User: How does a nanobody hold a surface that mixes positive charge with grease? The site on this target sets arginines and lysines beside a phenylalanine and leucines, with serines and glycines in the loops between. A binder has to pair the charges, cover the nonpolar patches and still fit closely against the loops. The target is the ribonuclease P protein component from Anaplasma, part of the enzyme that trims precursor tRNAs.
Target sequence: MRLRGVVTLKKRREFSHARFSGRSASSGGLLLQAVEDPAGPSGSAGLVRVGFTVSKKSGNSVVRNRIRRRLRVVAQDVISASAARGFCYVFVSSSRLSYAKVSDLRSSLVSCLKRLKLYTPASD
Starting nanobody: QVQLVQSGGGLVQAGGSLRLSCAASVRLDNILYIGWYRQAPGKQRELVADIDEDDNTIYADSGKGRFTISRDNAKNTVYLQMNRLKPEDTAVYYCHAWIFDGDITEAWGQGTQVTVSS

Structure prediction before any mutation:
């Protein structure tokens, strides 16, 4: 399924860059990594780039795919509207996320963005 | 409260080698990322190398080809082998981990000084 308002990271190098050069915060079983996008704020047609890493300790493939789908919903809702541009964001999950409601994941993500000083909700 | 206990380090002449060790108070199976940061006087702390739960490693360009990170799960210990050391490698080296135990938490080691003389 295509994510509205964001572009997904595909290359291992992009995930390594976020891990290596980025800033991180955790909340509610979510680890958020953020790093300046090397292509700058205009890269990817101005869309924010996101990646998803679901730990093998989070469960079997069914559980991990459920977590991944829920994170994609939250990314579409929050990152595109409220996250600072010019950054790549990588979501790293724990097993706690397998039972979280989308609203809880949204709150955890907003908390991480605020801690990183990257929360920039747009005015209507 | 995870503890990371560092050992190794010290004074070495340029061209020499050191091995840093970091022993964790939890099984390494419970660690998402573990590795090494360093901070030279007047500089910001920078990541040197880390290793993830799948043994994927990353290295800063400054140490690439000279530094090797490895782990021994039986000893709950991670090692940084540093070869062909240069004076610019002089820094305090900190072990760092993101730990998974149902939530995700961060731990830092106490720091160890590495000094490379000309």
């Amino acid at each position: 399924m295509r994510l509205r308002g964001v572009v997904t990271l595909k290359k291992r190098r992009e995930f390594s860059h976020a891990r290596f050069s980025g800033r991180s915060a955790s909340s509610g079983g979510l680890l958020l990594q953020a790093v300046e996008d090397p292509a700058g704020p205009s890269g990817s047609a101005g869309l924010v780039r996101v990646g998803f890493t679901v730990s093998k300790k989070s469960g079997n493939s069914v559980v991990r795919n459920r977590i991944r789908r829920r994170l994609r919903v939250v990314a579409q809702d929050v990152i595109s509207a409220s996250a600072a541009r010019g950054f790549c964001y990588v979501f790293v999950s724990s097993s706690r996320l397998s039972y979280a409601k989308v609203s809880d994941l949204r709150s955890s993500l907003v908390s991480c963005l605020k801690r990183l000083k990257l929360y920039t909700p747009a005015s209507d | 409260q995870v503890q990371l206990v560092q050992s190794g380090g010290g004074l070495v002449q340029a061209g020499g080698s050191l091995r840093l060790s970091c022993a964790a108070s939890v099984r390494l199976d419970n660690i998402l990322y573990i590795g090494w940061y360093r901070q030279a006087p007047g500089k910001q702390r920078e990541l040197v190398a880390d290793i993830d739960e799948d043994d994927n490693t990353i290295y800063a360009d400054s140490g690439k080809g000279r530094f090797t990170i490895s782990r021994d799960n039986a000893k709950n210990t991670v090692y940084l082998q540093m070869n062909r050391l240069k004076p610019e490698d002089t820094a305090v080296y900190y072990c760092h981990a993101w730990i998974f135990d149902g939530d995700i938490t961060e731990a830092w080691g106490q720091g160890t000084q590495v000094t490379v003389s000309s």

Expert: That is the problem to solve. Nothing here has been tested at the bench: the structures and the effects on binding all come from a model. Numbering simply runs along each chain, not by an antibody scheme. The starting nanobody is the first current lead.

User: Start with D50S+W98S. In CDR2, D50 forms a salt bridge with the target's R19; in CDR3, W98 packs on the target's S24 and L31. Does the pair disrupt the binder's association with the target?

Expert: Yes, association is predicted to be severely disrupted, and the current lead stays. The model finds no reliable placement, so there are no new contacts to read. Serine offers neither aspartate's charge nor tryptophan's broad nonpolar surface, a likely reason, though the two losses can't be separated.

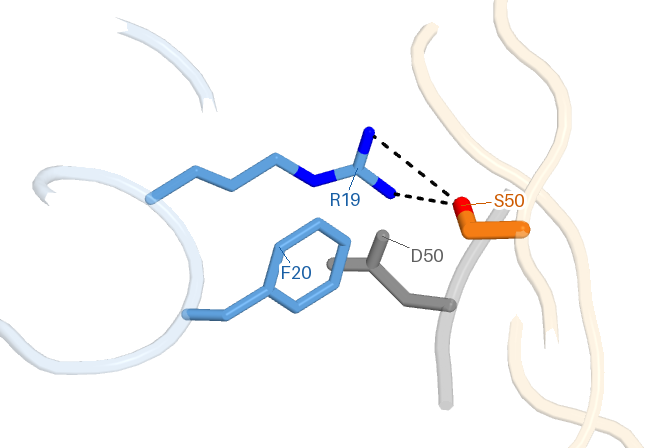
D50S beside the target's R19 and F20, with the old side chain gray, the new one orange and the target's residues blue. Each close-up shows one of several predicted models, with close polar atoms joined by dashes; only those that persist from model to model count as bonds in the text.

User: Y33, in CDR1, packs on the target's R19. How does Y33V alter the interaction?

Expert: The interaction is predicted to be diminished, so Y33 is kept. V33 still packs on R19, but it is smaller and has no aromatic ring, so it probably covers less of the target.

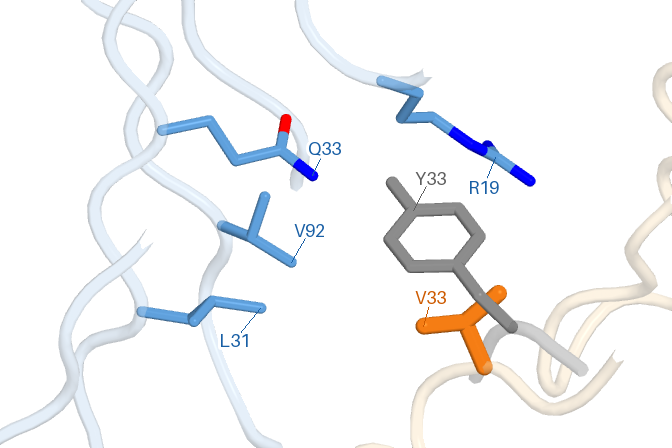
Y33V with the target's R19, L31, Q33 and V92.

User: Back to D50 and its salt bridge with the target's R19. What does D50W, on its own, do to the bound state?

Expert: The bound state is strongly destabilised, by prediction, and the mutation is dropped. The model no longer settles on a pose. Tryptophan is bulky and uncharged, so it can't replace the salt bridge and may not fit where aspartate did.

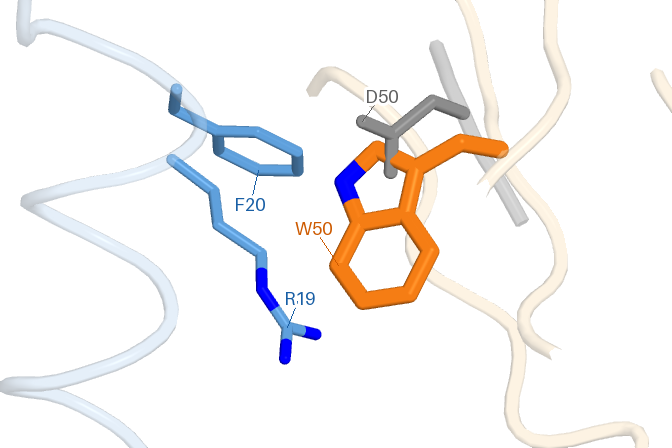
D50W with the target's R19 and F20.

User: Now Y33F+W98L. Y33 packs on the target's R19, and W98 on its S24 and L31. Does this variant confer improved recognition?

Expert: No, recognition is expected to worsen greatly, and the current lead is unchanged. Again no trustworthy pose emerges. Leucine is nonpolar but smaller than tryptophan and not aromatic, which may matter; Y33F changes alongside it, so the blame can't be assigned.

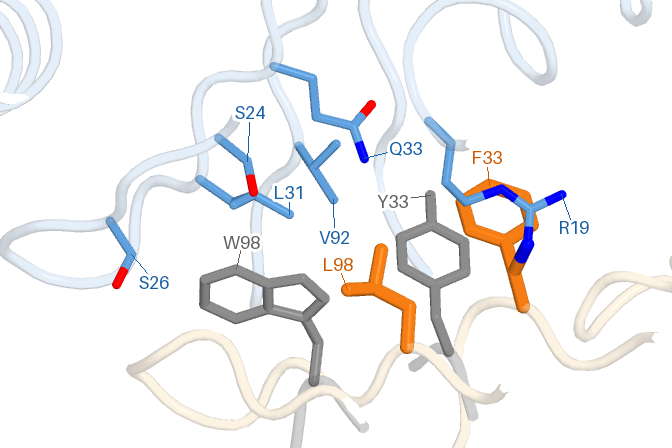
W98L and Y33F with the target's R19, S24, S26, L31, Q33 and V92.

User: Y33F returns, this time as Y33F+D50N. The old residues both meet the target's R19, Y33 by packing and D50 by a salt bridge. Is association disrupted?

Expert: Yes, the model expects weaker association, and neither mutation is carried forward. F33 packs on the target's R19, L31 and V92, and N50 keeps a hydrogen bond to R19. Asparagine has no charge, so the lost salt bridge is a plausible cause despite the added packing.

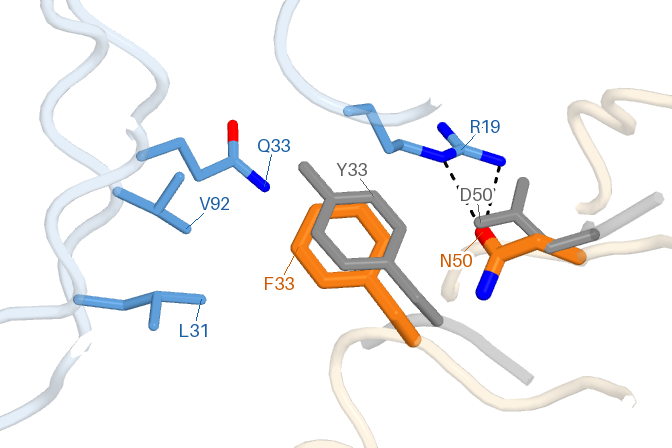
Y33F and D50N with the target's R19, L31, Q33 and V92.

User: Consider I58Q+W98T. I58, in CDR2, packs on the target's S16, R19 and F20, and W98 on its S24 and L31. How is the interaction altered?

Expert: It is greatly diminished in the prediction, and the current lead holds. No dependable pose is found. Both mutations put polar groups where nonpolar side chains had packed, which probably hurts, but the variant doesn't show which one matters more.

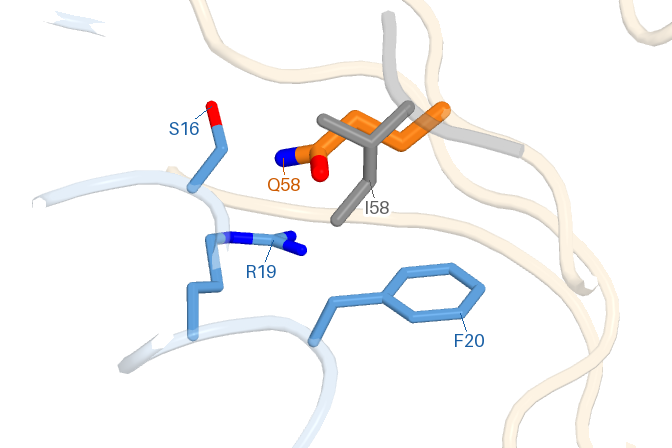
I58Q with the target's S16, R19 and F20.

User: What if position 33 carries a positive charge? Y33 packs on the target's R19. How would Y33R affect the bound state?

Expert: The bound state is predicted to be essentially unaltered, so Y33 stays. R33 packs on the target's R19 and V92 but brings like charge close to R19. Elsewhere, N30 gains a hydrogen bond to the target's R96, while D54 loses its salt bridge with K56. These gains and losses may roughly cancel.

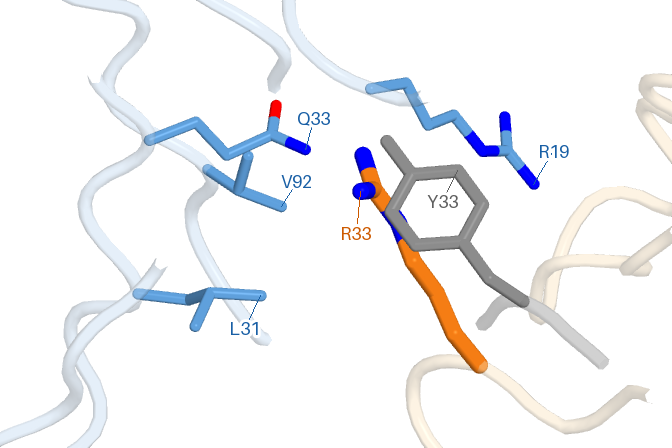
Y33R with the target's R19, L31, Q33 and V92.

User: Then the opposite charge, in N30E+Y33D. N30 has no steady contact with the target, and Y33 packs on its R19. Does recognition improve?

Expert: No, recognition is predicted to worsen sharply, and both mutations are set aside. The model gives no pose it can stand behind. An acid might seem suited to R19, but aspartate lacks tyrosine's aromatic surface; N30E may contribute too.

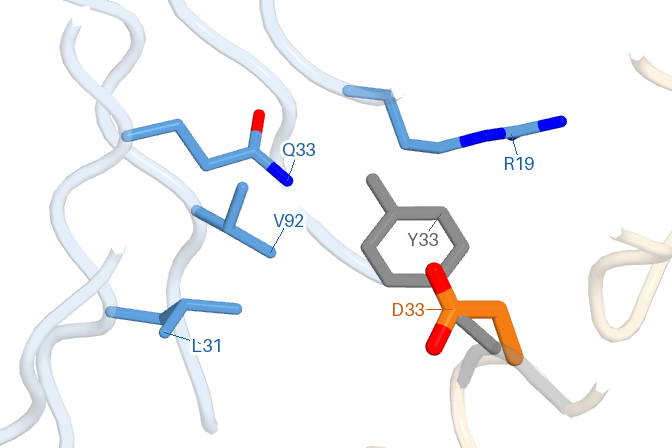
Y33D laid onto the earlier design's pose, with the target's R19, L31, Q33 and V92.

User: Move to CDR3 with F100D+D101S. F100 packs on the target's K57, S94 and S95; D101 has no steady contact. Does this variant disrupt association?

Expert: No, association is strongly promoted in the prediction, and this variant becomes the current lead. D100 packs on the target's S94 and hydrogen-bonds to the backbone of S95, while S101 still touches nothing steadily. N30 gains a hydrogen bond to K57, and G102's backbone gains one to S94. A small polar acid probably suits this serine-rich stretch better than phenylalanine, though D101S came along with it.

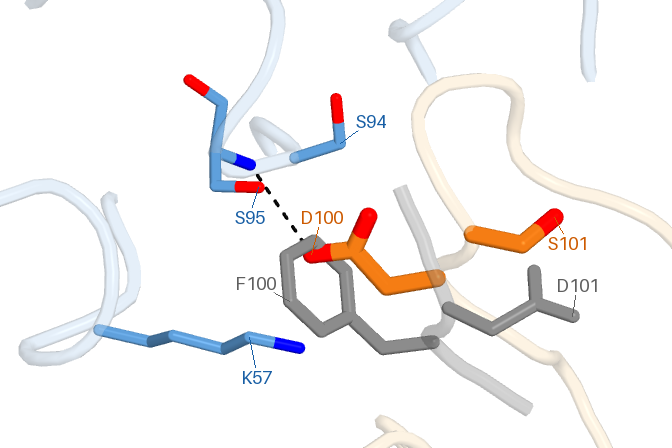
F100D and D101S with the target's K57, S94 and S95.

User: In the new lead, Y33 packs on the target's R19, L31 and V92, and Y59 barely meets F20. What does Y33D+Y59L do to the interaction?

Expert: It is predicted to be greatly diminished, so the current lead keeps both tyrosines. D33 does form a salt bridge with the target's R19, but the packing on L31 and V92 is gone, and L59 has no steady contact. One new salt bridge apparently doesn't repay the lost nonpolar cover, although Y59L clouds the comparison.

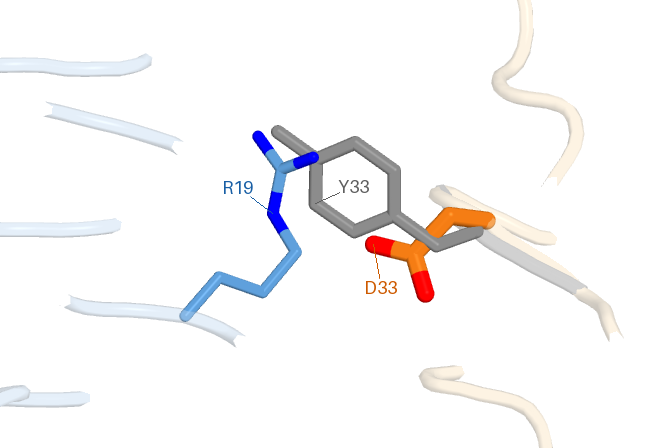
Y33D with the target's R19, the old binder laid onto the new pose.

User: Try D52S+D100L. D52, in CDR2, forms a salt bridge with the target's R19; D100 packs on S94 and hydrogen-bonds to the backbone of S95. How does the bound state respond?

Expert: It is destabilised, according to the model, and the lead is not replaced. S52 only grazes the target's R19, and L100 packs on S94 without the hydrogen bond. The variant removes two acids from a basic site, a likely cost, but their shares are unknown.

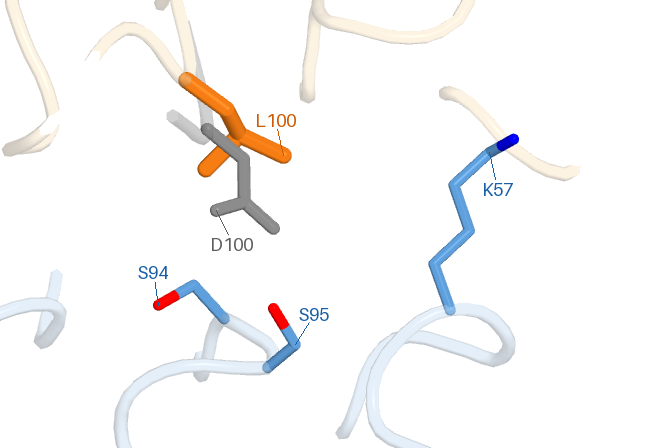
D100L with the target's K57, S94 and S95.

User: I51, in CDR2, has no steady contact with the target. Does I51L confer improved recognition?

Expert: No; recognition is predicted to be about unaffected, and I51 remains. L51 lightly touches the target's R19, while N30 loses its hydrogen bond to K57. Isoleucine and leucine are alike in size and polarity, so a small effect is unsurprising.

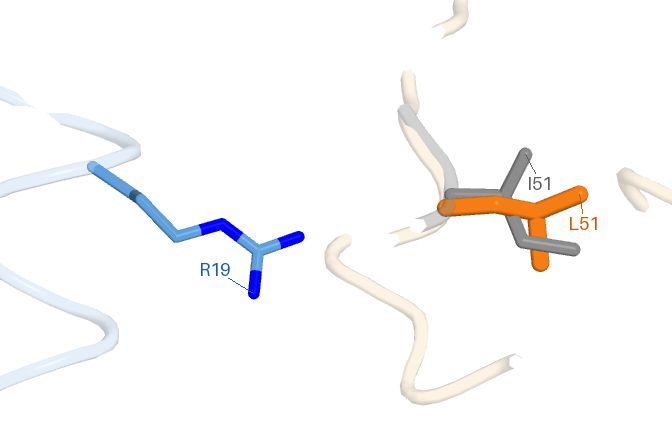
I51L with the target's R19.

User: D50M+Y59L replaces D50, which forms a salt bridge with the target's R19, and Y59, which barely meets F20. Is association disrupted?

Expert: Yes, very much so in the prediction, and the current lead stands. M50 packs on the target's R19 but can't pair with its charge, the probable main loss. L59 touches F20 as faintly as before. D103 and I104 also lose contacts with the target's G28.

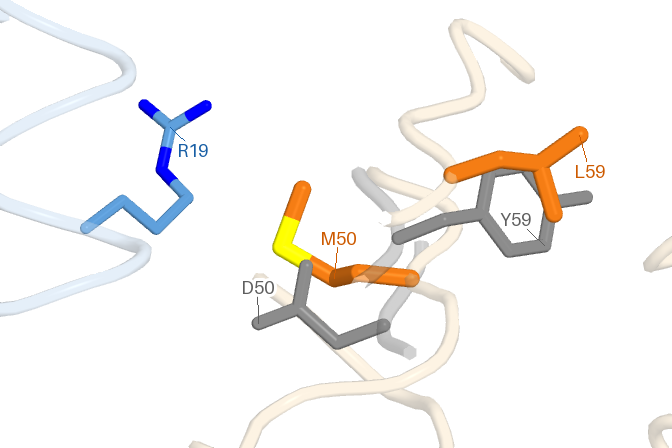
D50M and Y59L with the target's R19.

User: I58 packs on the target's S16, R19 and F20. How does I58G, which removes the whole side chain, alter the interaction?

Expert: The interaction is enhanced, by the model's estimate, and I58G joins the current lead. G58 barely reaches the target's F20, yet D50 now packs on F20 as well as pairing with R19. Less bulk at 58 may allow that, but the contacts don't fully explain why losing so much packing helps.

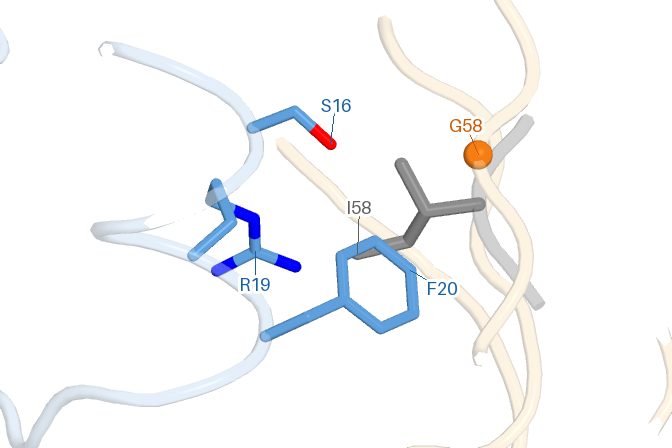
I58G with the target's S16, R19 and F20.

User: D29E+D50P comes next. D29, in CDR1, barely touches the target's K57; D50 forms a salt bridge with R19 and packs on F20. What happens to the bound state?

Expert: It is strongly destabilised in the prediction, and neither mutation is kept. E29 touches K57 as lightly as D29 did. P50 still packs on the target's F20 but has no charge for R19, which is the likelier source of the harm.

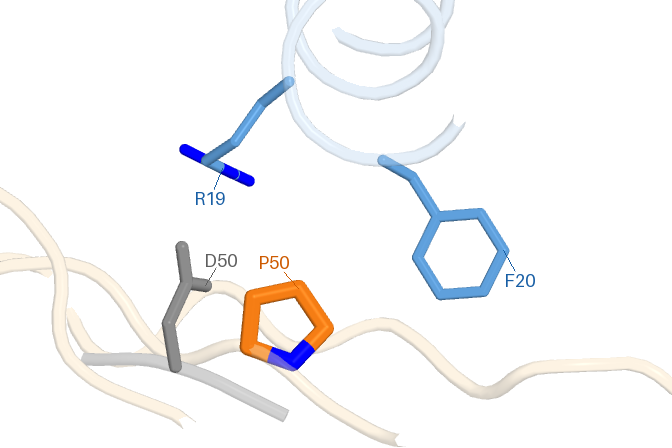
D50P with the target's R19 and F20.

User: E53, in CDR2, packs on the target's S55 and hydrogen-bonds to it. Does E53V confer improved recognition?

Expert: Yes, recognition is predicted to improve, and E53V enters the current lead. V53 packs on the target's K57, whose long carbon chain can accept a nonpolar neighbour. D54 now packs on S55 and hydrogen-bonds to the backbone of K56, perhaps making up for the lost glutamate.

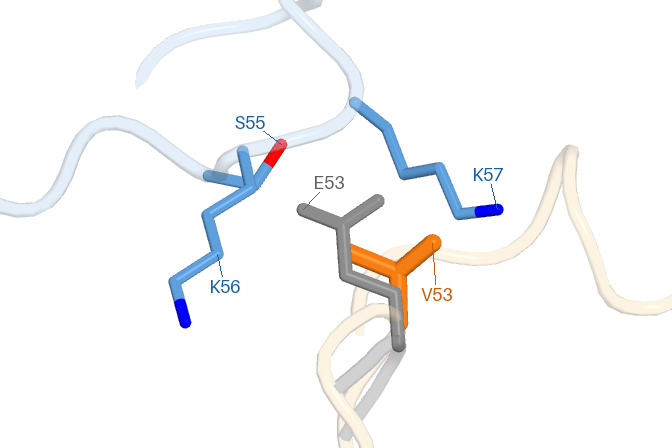
E53V with the target's S55, K56 and K57.

User: D103, in CDR3, packs on the target's G28. Does D103W disrupt association?

Expert: No, association is predicted to be about unaffected, so D103 stays. W103 also packs on G28. D100 gains a hydrogen bond to the target's S94 while G102's backbone loses its own to that residue, an exchange that may leave little net change.

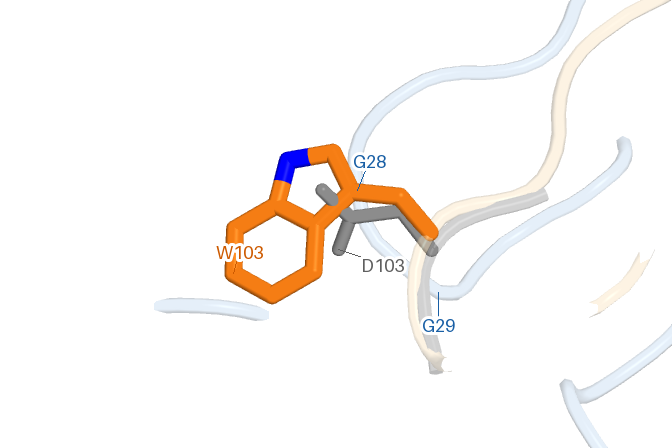
D103W with the target's G28 and G29.

User: Which design is the overall best, and what does this target want from a binder?

Expert: The best is the current lead, the start plus E53V, I58G, F100D and D101S, and it is predicted to bind far better than the start.
Final nanobody: QVQLVQSGGGLVQAGGSLRLSCAASVRLDNILYIGWYRQAPGKQRELVADIDVDDNTGYADSGKGRFTISRDNAKNTVYLQMNRLKPEDTAVYYCHAWIDSGDITEAWGQGTQVTVSS

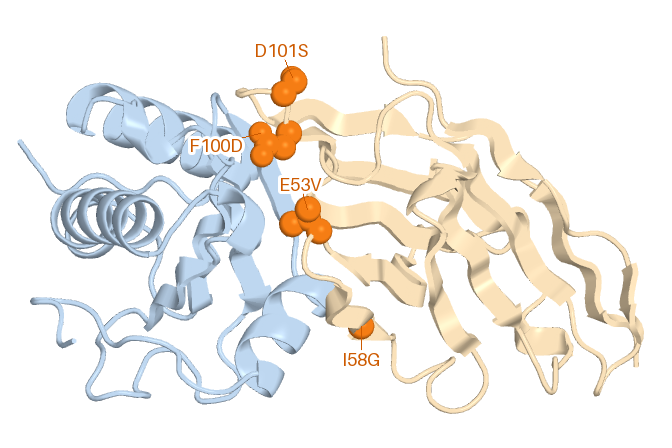
The whole final complex, target pale blue and binder pale orange, with the side chains that differ from the start as orange spheres.

The predictions favor an acid at position 50, to pair with the target's R19. Every replacement there scores worse, including tryptophan on its own; asparagine, methionine and proline keep some contact but not the charge pair. Position 33 favors tyrosine, which packs on the target's R19, L31 and V92. Valine is worse, arginine is merely tolerated, and aspartate does badly in both variants that carry it, each with a second mutation.

W98 covers the target's L31 and is best left alone, though its replacements were never tried singly. At 100, a small acid that can hydrogen-bond around the target's S94 and S95 looks better than a large or greasy side chain, with the doubt that each change there had a partner. Position 53 favors a modest nonpolar side chain against K57, with D54 beside it handling S55 and K56. Position 58 favors glycine over isoleucine.

So the model's advice is to put acids where they meet a basic or hydrogen-bonding partner, keep aromatic cover over the nonpolar patch, and avoid bulk or lost charge at 50. Adding charge for its own sake isn't enough: Y33D gains a salt bridge and still fares badly, while E53V gives up an acid and is predicted to improve binding.